# A helical minibinder against a Bacteroidota HEAT repeat protein

## The starting design and how it sat

The starting design was a 75-residue minibinder with two helices joined by a loop. Its target was a HEAT repeat domain-containing protein from Bacteroidota, possibly just one domain of it.

Target sequence: MNKDTLKEWINTLEKGKFIEKMVAAKALKQISEHTPEVLVPCYPAFLKILADKNVKVAWATLFLLTPMAVLKPELAFENLGLFAQIADGDSVIARDQYVKILTELATHAVYKETCLTLLLDEVLKAPVNQLPAYAKSAVSVIDREHAKPLKGLIISRLPEVEDYPPKTRKLQQLIKQLHQL

Starting binder sequence: SEEEIKELKEKRENLQWLIVDHKLARDLLLEFMKITKKAGQDGHYKSFKGDRKEVIRIIKELKKQLKETEEKLAQ

Backbone model:
Amino acid sequence: MNKDTLKEWINTLEKGKFIEKMVAAKALKQISEHTPEVLVPCYPAFLKILADKNVKVAWATLFLLTPMAVLKPELAFENLGLFAQIADGDSVIARDQYVKILTELATHAVYKETCLTLLLDEVLKAPVNQLPAYAKSAVSVIDREHAKPLKGLIISRLPEVEDYPPKTRKLQQLIKQLHQL
Amino acid sequence: SEEEIKELKEKRENLQWLIVDHKLARDLLLEFMKITKKAGQDGHYKSFKGDRKEVIRIIKELKKQLKETEEKLAQ
Repeated sequence: MNKDTLKEWINTLEKGKFIEKMVAAKALKQISEHTPEVLVPCYPAFLKILADKNVKVAWATLFLLTPMAVLKPELAFENLGLFAQIADGDSVIARDQYVKILTELATHAVYKETCLTLLLDEVLKAPVNQLPAYAKSAVSVIDREHAKPLKGLIISRLPEVEDYPPKTRKLQQLIKQLHQL
Repeated sequence: SEEEIKELKEKRENLQWLIVDHKLARDLLLEFMKITKKAGQDGHYKSFKGDRKEVIRIIKELKKQLKETEEKLAQ
């Protein structure tokens, strides 16, 4: 391990050359997965870096913020709009992380209604390859009020996966789970 | 020559850390390649693949420099 401090990694992520930024992003991601509490004071810096002109840096930064949503759900919720904006681009990297953050927040009663509404929207517009995973995420936190709308969304998208038996089977399993609620 | 040995040892240490760092970038770019390939985003996949190839090239050059530095220290 080199001797770089947390401040040096964040400075590198903000101001480094692209490869240096990817080094910093991976190092910070590993910290976020093992000791995320040390990154909490740096949250404002991460939010600034999410506005980076290089979309790959924004994706990498959002990629490291997902574990922190477990520790600081209120910070993640306050910034959902920014995360949604990044996720609404053409990258599944960002969209996958946004769905994971929404799923985590939906485990909290105070955030659940908003995050379930947003999750259902993500299932509605999910890329076909991501659809089974996003649907599974939504099912894992679903309540009785949203079960029928989610089931209807998944059924409406079955034709898109008819040529992909594993995806079809996964969606059918989720429909069955939702029916039994 | 004591000063030269100290400089070579510092270079060796720096090269060792640069190699570790670039392996982190290599690994993150592989994660992004896997995600974009699974999603059928060929443009992004190829872009990350090119980035990763450059990182691998840099690692190879750093390892060559490390070997040369270690050979000088062994003299």

Complexes of target and binder were modeled, so every structure and binding outcome here is a prediction, not a measurement.

Binder helix 1 lay along the target's helices. Its L24, A25, L28 and L29 covered a patch formed by target F18, M22, V23, A25 and K26, while binder F32, I35 and T36 continued across target A60, F63, V92 and I93. Binder E31 formed a salt bridge with target K26. In the binder's loop, Q41 hydrogen-bonded to the backbone of target D90 and V92. From helix 2, binder H44 and F48 rested against target W59, and binder S47 and D51 made polar contacts with target K56.

Each trial was built on, and compared with, the best design so far. Substitutions always refer to the binder.

## Helix 2 away from the target

Trial 1, I56K+R57K, was predicted to be helpful. Neither helix 2 position held a steady contact with the target before or after, so the contacts did not explain the gain. Trading a hydrophobic isoleucine for lysine may have suited the binder's own surface. Both substitutions were carried forward.

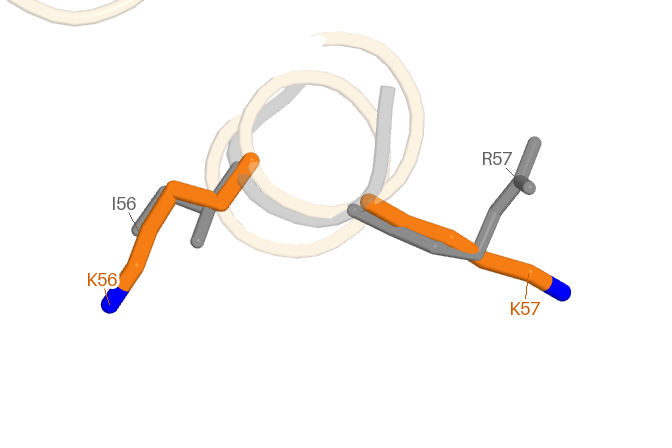
I56K+R57K, with no target residue near enough to draw; close-ups show old side chains in gray, new ones in orange and target residues in blue. Here and below, any dashes link polar atoms that lie close in one sampled model; the text goes by what most predictions agree on, which may be fewer bonds.

## The face toward target M22, F63 and I93

In trial 2, L29V+I35Q was predicted to be very harmful. Binder L29 had lain against target M22, and binder I35 against target F63 and I93, but the variant could not be placed on the target with confidence. Valine is shorter than leucine and glutamine is polar, so either could have weakened the hydrophobic strip along helix 1.

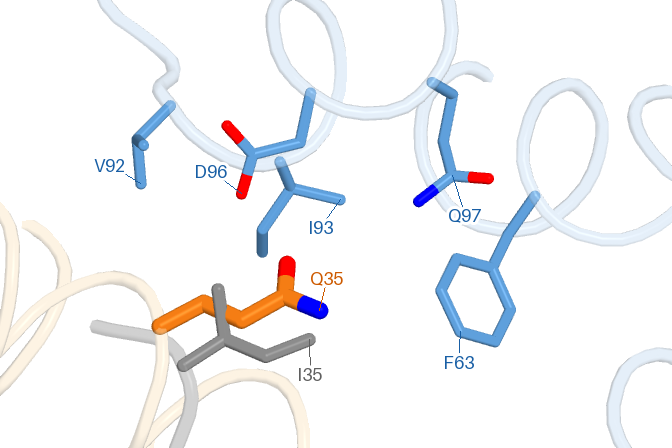
I35Q beside target F63, V92, I93, D96 and Q97.

Trial 3 made L28P+I58E, and the prediction was again one of great harm. Binder L28 had touched target M22, A25, K26 and F63, of which proline kept only M22 and K26. Binder A25 also shifted from target M22 and V23 to I19. Position 58 on helix 2 only grazed target I19 either way. Proline offers less side chain and breaks a helix's hydrogen bonding, which makes it a plausible cause, though the glutamate could have contributed.

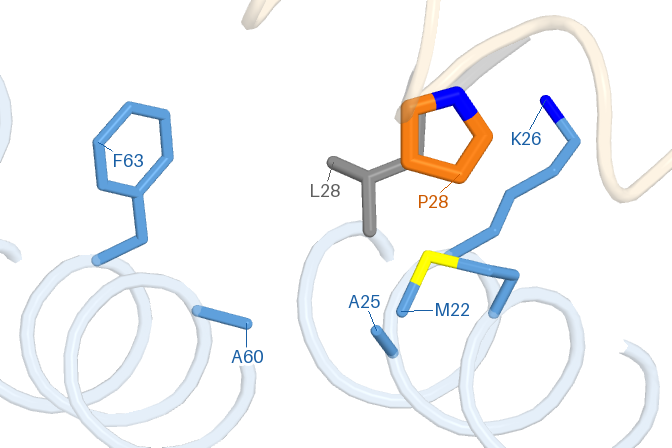
L28P among target M22, A25, K26, A60 and F63.

The pair F32M+S47Y, in trial 4, was predicted to be severely harmful. Binder F32 had sat against target A60, F63 and I93, and binder S47 had hydrogen-bonded to target K56. No reliable binding arrangement emerged. Flexible methionine may have filled the aromatic ring's place poorly, or tyrosine may have been too large for the serine's site.

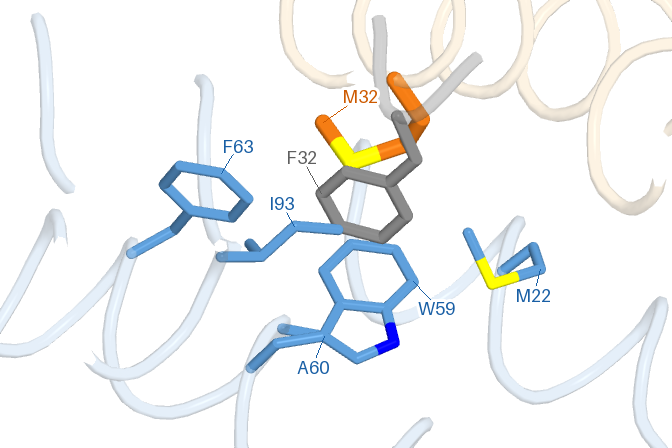
F32M with target M22, W59, A60, F63 and I93.

Trial 5 introduced E31F+K38R, which came out as strongly harmful in the prediction. Binder E31 had paired with target K26 and leaned on target F63, whereas binder K38, near the end of helix 1, only brushed target N129 in the best design so far. The variant's placement was uncertain. Phenylalanine cannot form a salt bridge, which seems a likelier problem than exchanging one positive side chain for another.

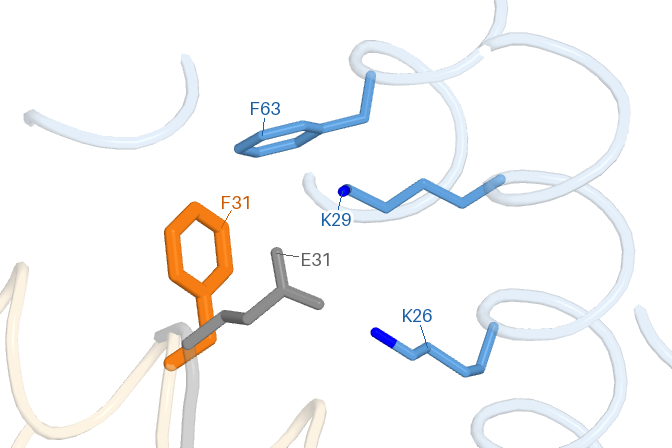
E31F near target K26, K29 and F63.

## Binder position 28 in the middle of helix 1

For D27E+L28Y, trial 6, the predicted effect was very harmful. Binder D27 had just reached target K26, and glutamate made no lasting contact. Tyrosine kept the leucine's partners and added target K29, and binder F32 picked up target M22. However, binder L24 lost target A27 and binder A25 lost target M22. The larger ring may have gained its reach by displacing the neighboring stretch of helix.

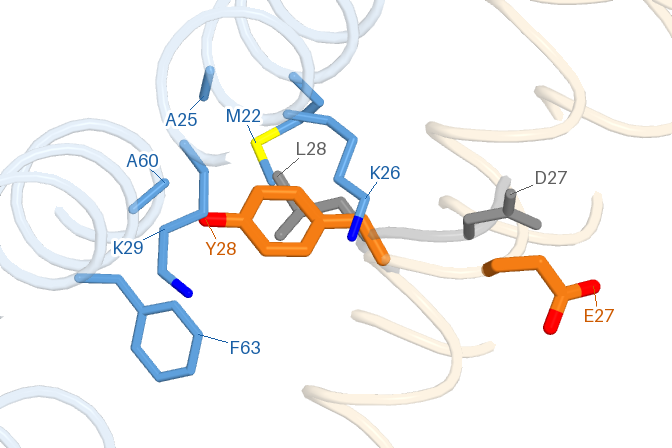
L28Y+D27E with target M22, A25, K26, K29, A60 and F63.

Trial 7 combined L28Y+E54K and was likewise predicted to do great harm. This time tyrosine lost target F63, and on helix 2 the lysine gave up the contact that binder E54 had made with target I19. Binder L24 and A25 lost the same partners as in trial 6. The repetition pointed toward the shared tyrosine, although it was not tested alone.

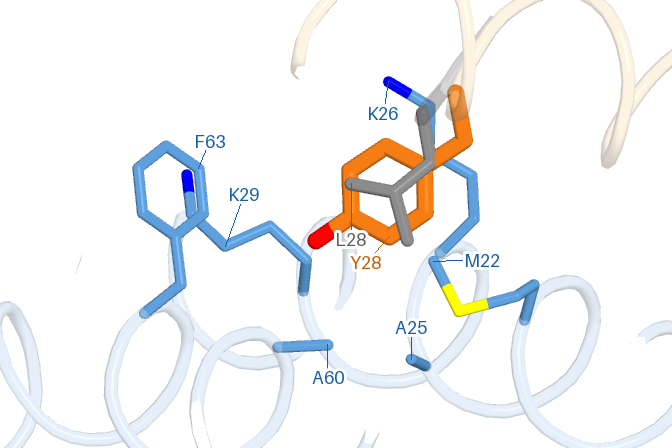
L28Y surrounded by target M22, A25, K26, K29, A60 and F63.

L28F+F48G followed in trial 8 and was predicted to be highly harmful. The model gave no trustworthy placement. Besides putting another ring at position 28, the variant stripped away the side chain of binder F48, which had covered target K56, W59 and I93. Glycine also tends to destabilize helices, so either half could account for the result.

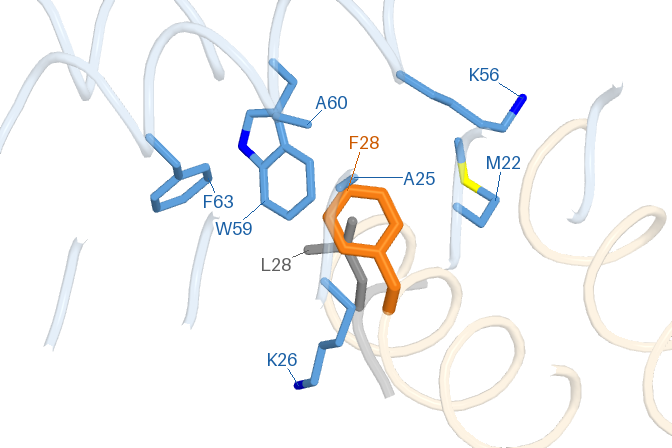
L28F with target M22, A25, K26, K56, W59, A60 and F63.

## Around target F18, M22, V23 and K26

In trial 9, L24I+F32D was predicted to be very harmful. Binder L24 had rested on target K26 and A27, and binder F32 on target A60, F63 and I93. The variant found no convincing position. Aspartate put a short, charged group where the target offered nonpolar surface, probably a greater cost than the change in branching from leucine to isoleucine.

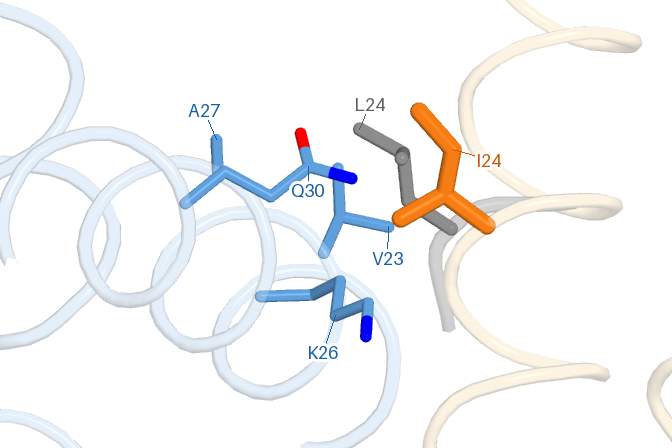
L24I near target V23, K26, A27 and Q30, with the variant laid onto the earlier design's pose.

Trial 10 brought D21E+F32Y, another strongly harmful pair by prediction. Binder D21 had touched target V23, and the variant could not be confidently docked. Both changes were chemically modest, adding a methylene at position 21 and a hydroxyl at position 32. Together with the methionine and aspartate variants, this suggested that the site around binder F32 needed a close, nonpolar fit, though each had come with another substitution.

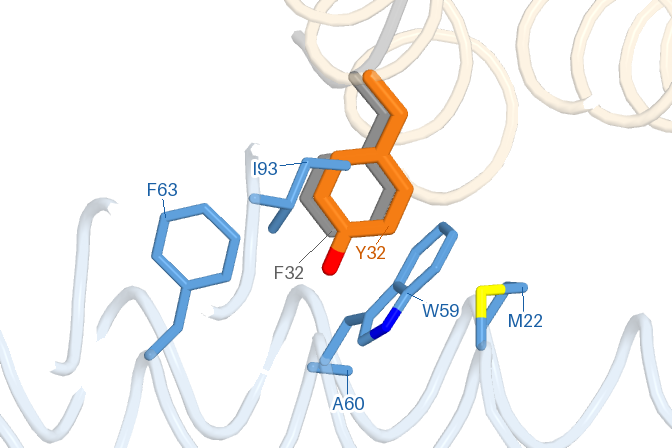
F32Y among target M22, W59, A60, F63 and I93.

The prediction for trial 11, L24I+L29D, was severely harmful too, with no dependable model of the complex. Aspartate replaced the leucine that had met target M22, and burying a charge against methionine is usually costly. L24I was also present in trial 9, however, so it could not be cleared.

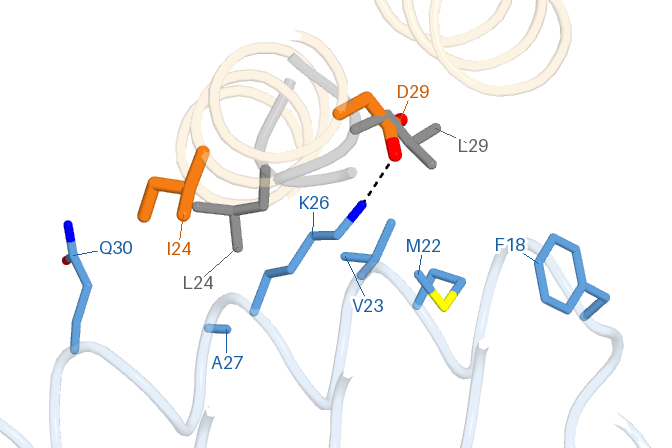
L24I+L29D with target F18, M22, V23, K26, A27 and Q30.

A25M+D51R, in trial 12, was predicted to be very harmful. Binder A25 had nestled against target M22 and V23, while binder D51 had touched target F18 and formed a salt bridge with target K56. How the variant would sit remained unresolved. Methionine may have been too long for the alanine's space, and arginine would have set a positive charge against the target's lysine.

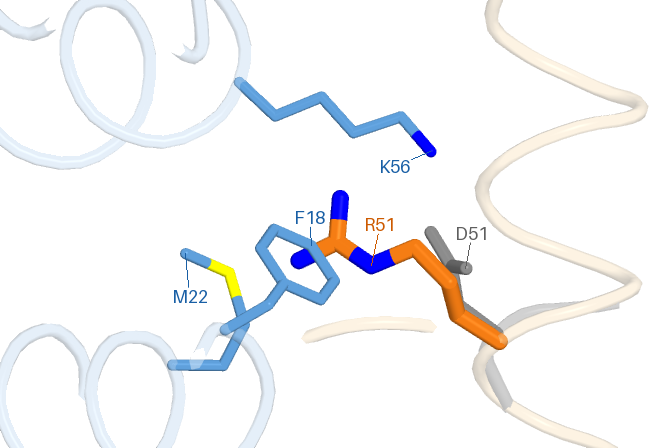
D51R near target F18, M22 and K56, with the variant laid onto the earlier design's pose.

Trial 13 made L29F+L62F, which was predicted to be helpful. Where binder L29 had reached only target M22, phenylalanine spanned target F18, I19 and M22. Binder F32 also gained target M22, while binder V55 lost target I19. Position 62 on helix 2 had no steady target contact with either side chain. A broad nonpolar ring plausibly covered this patch better than leucine, in keeping with the poor predictions for the smaller valine and the charged aspartate. L62F may also have helped through the binder's own packing. Both were carried forward, joining I56K+R57K.

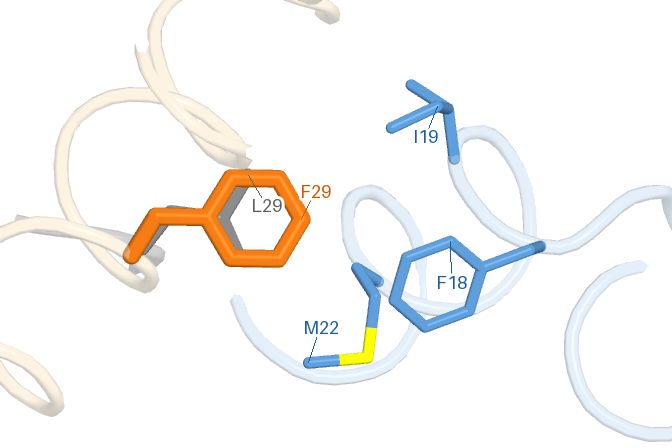
L29F against target F18, I19 and M22.

## The two ends of the helix 1 contact and the loop

In trial 14, L24N+Q41V was predicted to be highly harmful. Asparagine at binder position 24 kept target K26 but lost A27, and binder A25 lost target M22. In the loop, valine could not make the glutamine's hydrogen bonds to the backbone of target D90 and V92, and only skimmed V92. The hydrogen bond from binder H44 to target D90 went as well, so both ends of the interface appeared to loosen.

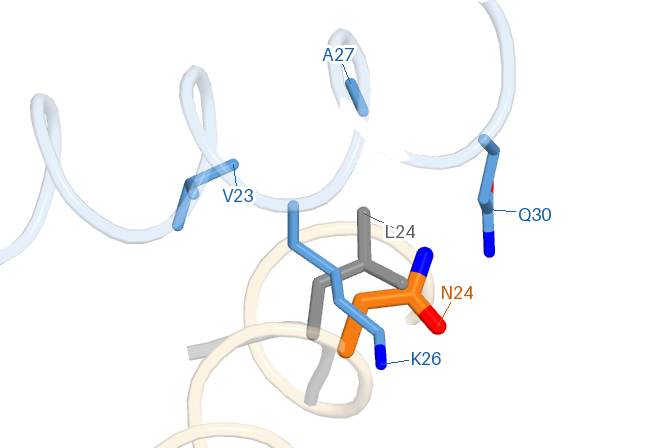
L24N beside target V23, K26, A27 and Q30.

Trial 15, L28Y+A39N, was predicted to be harmful, though not drastically. Tyrosine added target A25, K29 and A60 but lost F63. At the end of helix 1, asparagine stayed on target V92 and replaced the alanine's backbone hydrogen bond to target N129 with a hydrogen bond to target Q130. Binder Q41 lost its bond to the backbone of target V92. The new contacts apparently did not make up for those displaced.

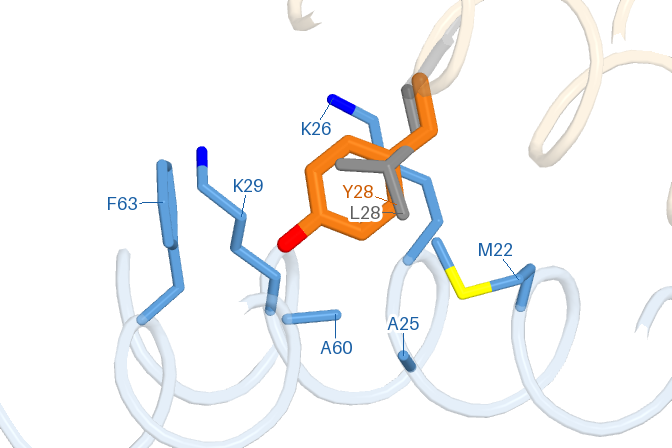
L28Y with target M22, A25, K26, K29, A60 and F63.

With A25Y+I35Y in trial 16, the prediction was one of severe harm, and no confident complex was obtained. Large rings replaced the alanine facing target M22 and V23 and the isoleucine facing target F63 and I93. As with methionine earlier, position 25 may have lacked room, though the tyrosine at 35 could equally have spoiled the fit.

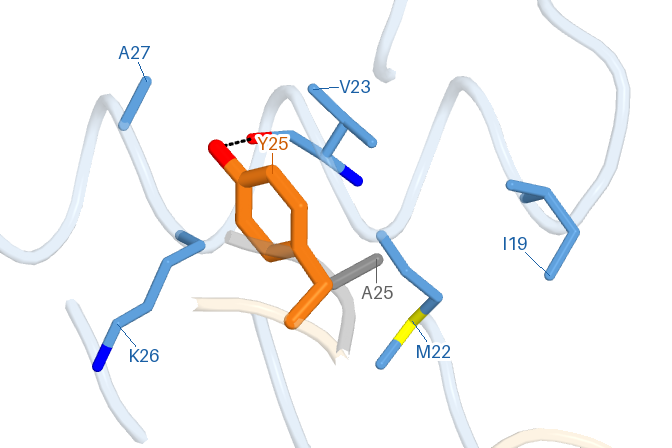
A25Y near target I19, M22, V23, K26 and A27.

L24V+K38Q, trial 17, was predicted to be strongly harmful. Valine held target K26 but not A27, and binder A25 again lost target M22, as it had in the L24N variant. Binder K38 had made a backbone hydrogen bond to target N129 in the best design so far, whereas glutamine only grazed that residue. Leucine's shape may have helped seat helix 1, which would also fit the isoleucine and asparagine variants.

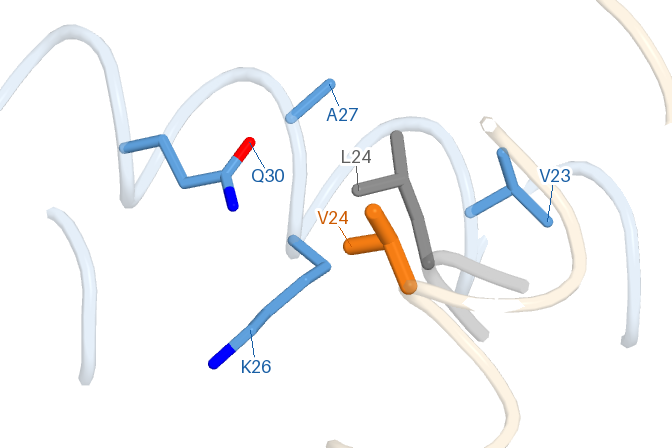
L24V beside target V23, K26, A27 and Q30.

Trial 18 made I35W+Q41Y and was predicted to be very harmful. Tryptophan kept target F63, reached target K100 and hydrogen-bonded to target D96, but left target I93. Binder E31 gained a salt bridge with target K29. Tyrosine at 41 still touched target V92 but lost the glutamine's hydrogen bonds, and binder H44 again let go of target D90. That loss accompanied both replacements of Q41, suggesting that the glutamine helped hold the loop and the start of helix 2 in place.

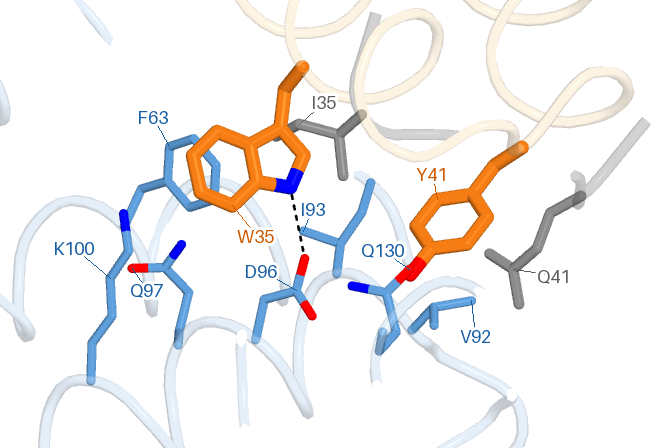
I35W+Q41Y with target F63, V92, I93, D96, Q97, K100 and Q130.

## The resulting design

The best design overall came from trial 13 and carried L29F+I56K+R57K+L62F. It was predicted to bind far better than the starting design, and its interface was modeled with confidence.

Final binder sequence: SEEEIKELKEKRENLQWLIVDHKLARDLFLEFMKITKKAGQDGHYKSFKGDRKEVKKIIKEFKKQLKETEEKLAQ

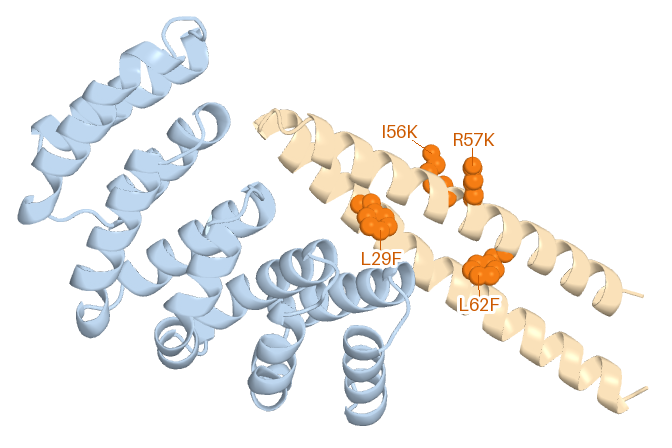
The whole final complex, with the target in pale blue, the binder in pale orange and the side chains that differ from the start as orange spheres.

## What this target wants from a binder

Every trial changed two positions, so preferences at single positions are inferences. The predictions favored a closely fitted hydrophobic strip on binder helix 1. This meant leucine at 24 against target K26 and A27, a small alanine at 25 against target M22 and V23, and leucine at 28 between target M22, K26 and F63. It continued with phenylalanine at 32 against target M22, A60, F63 and I93, and isoleucine at 35 against target F63 and I93. Position 29 was the one place on the strip where added bulk accompanied a predicted gain, with phenylalanine covering target F18, I19 and M22. On helix 2, binder F48 extended the nonpolar surface over target W59 and I93.

Around this core, the predictions favored keeping the polar partners: binder E31 for target K26, binder S47 and D51 for target K56, and binder Q41 and H44 for the target loop at D90 to V92. Binder K38 and A39 added backbone hydrogen bonds to target N129.

They disfavored charged or polar groups in the strip, proline or glycine at helical contact positions, larger side chains at 25, 28 and 35, and the loss of either salt bridge or of the Q41 hydrogen bonds. Even conservative changes at 24 and 32 appeared only in variants predicted to be much worse, and new contacts were a poor guide when they came at the expense of existing ones.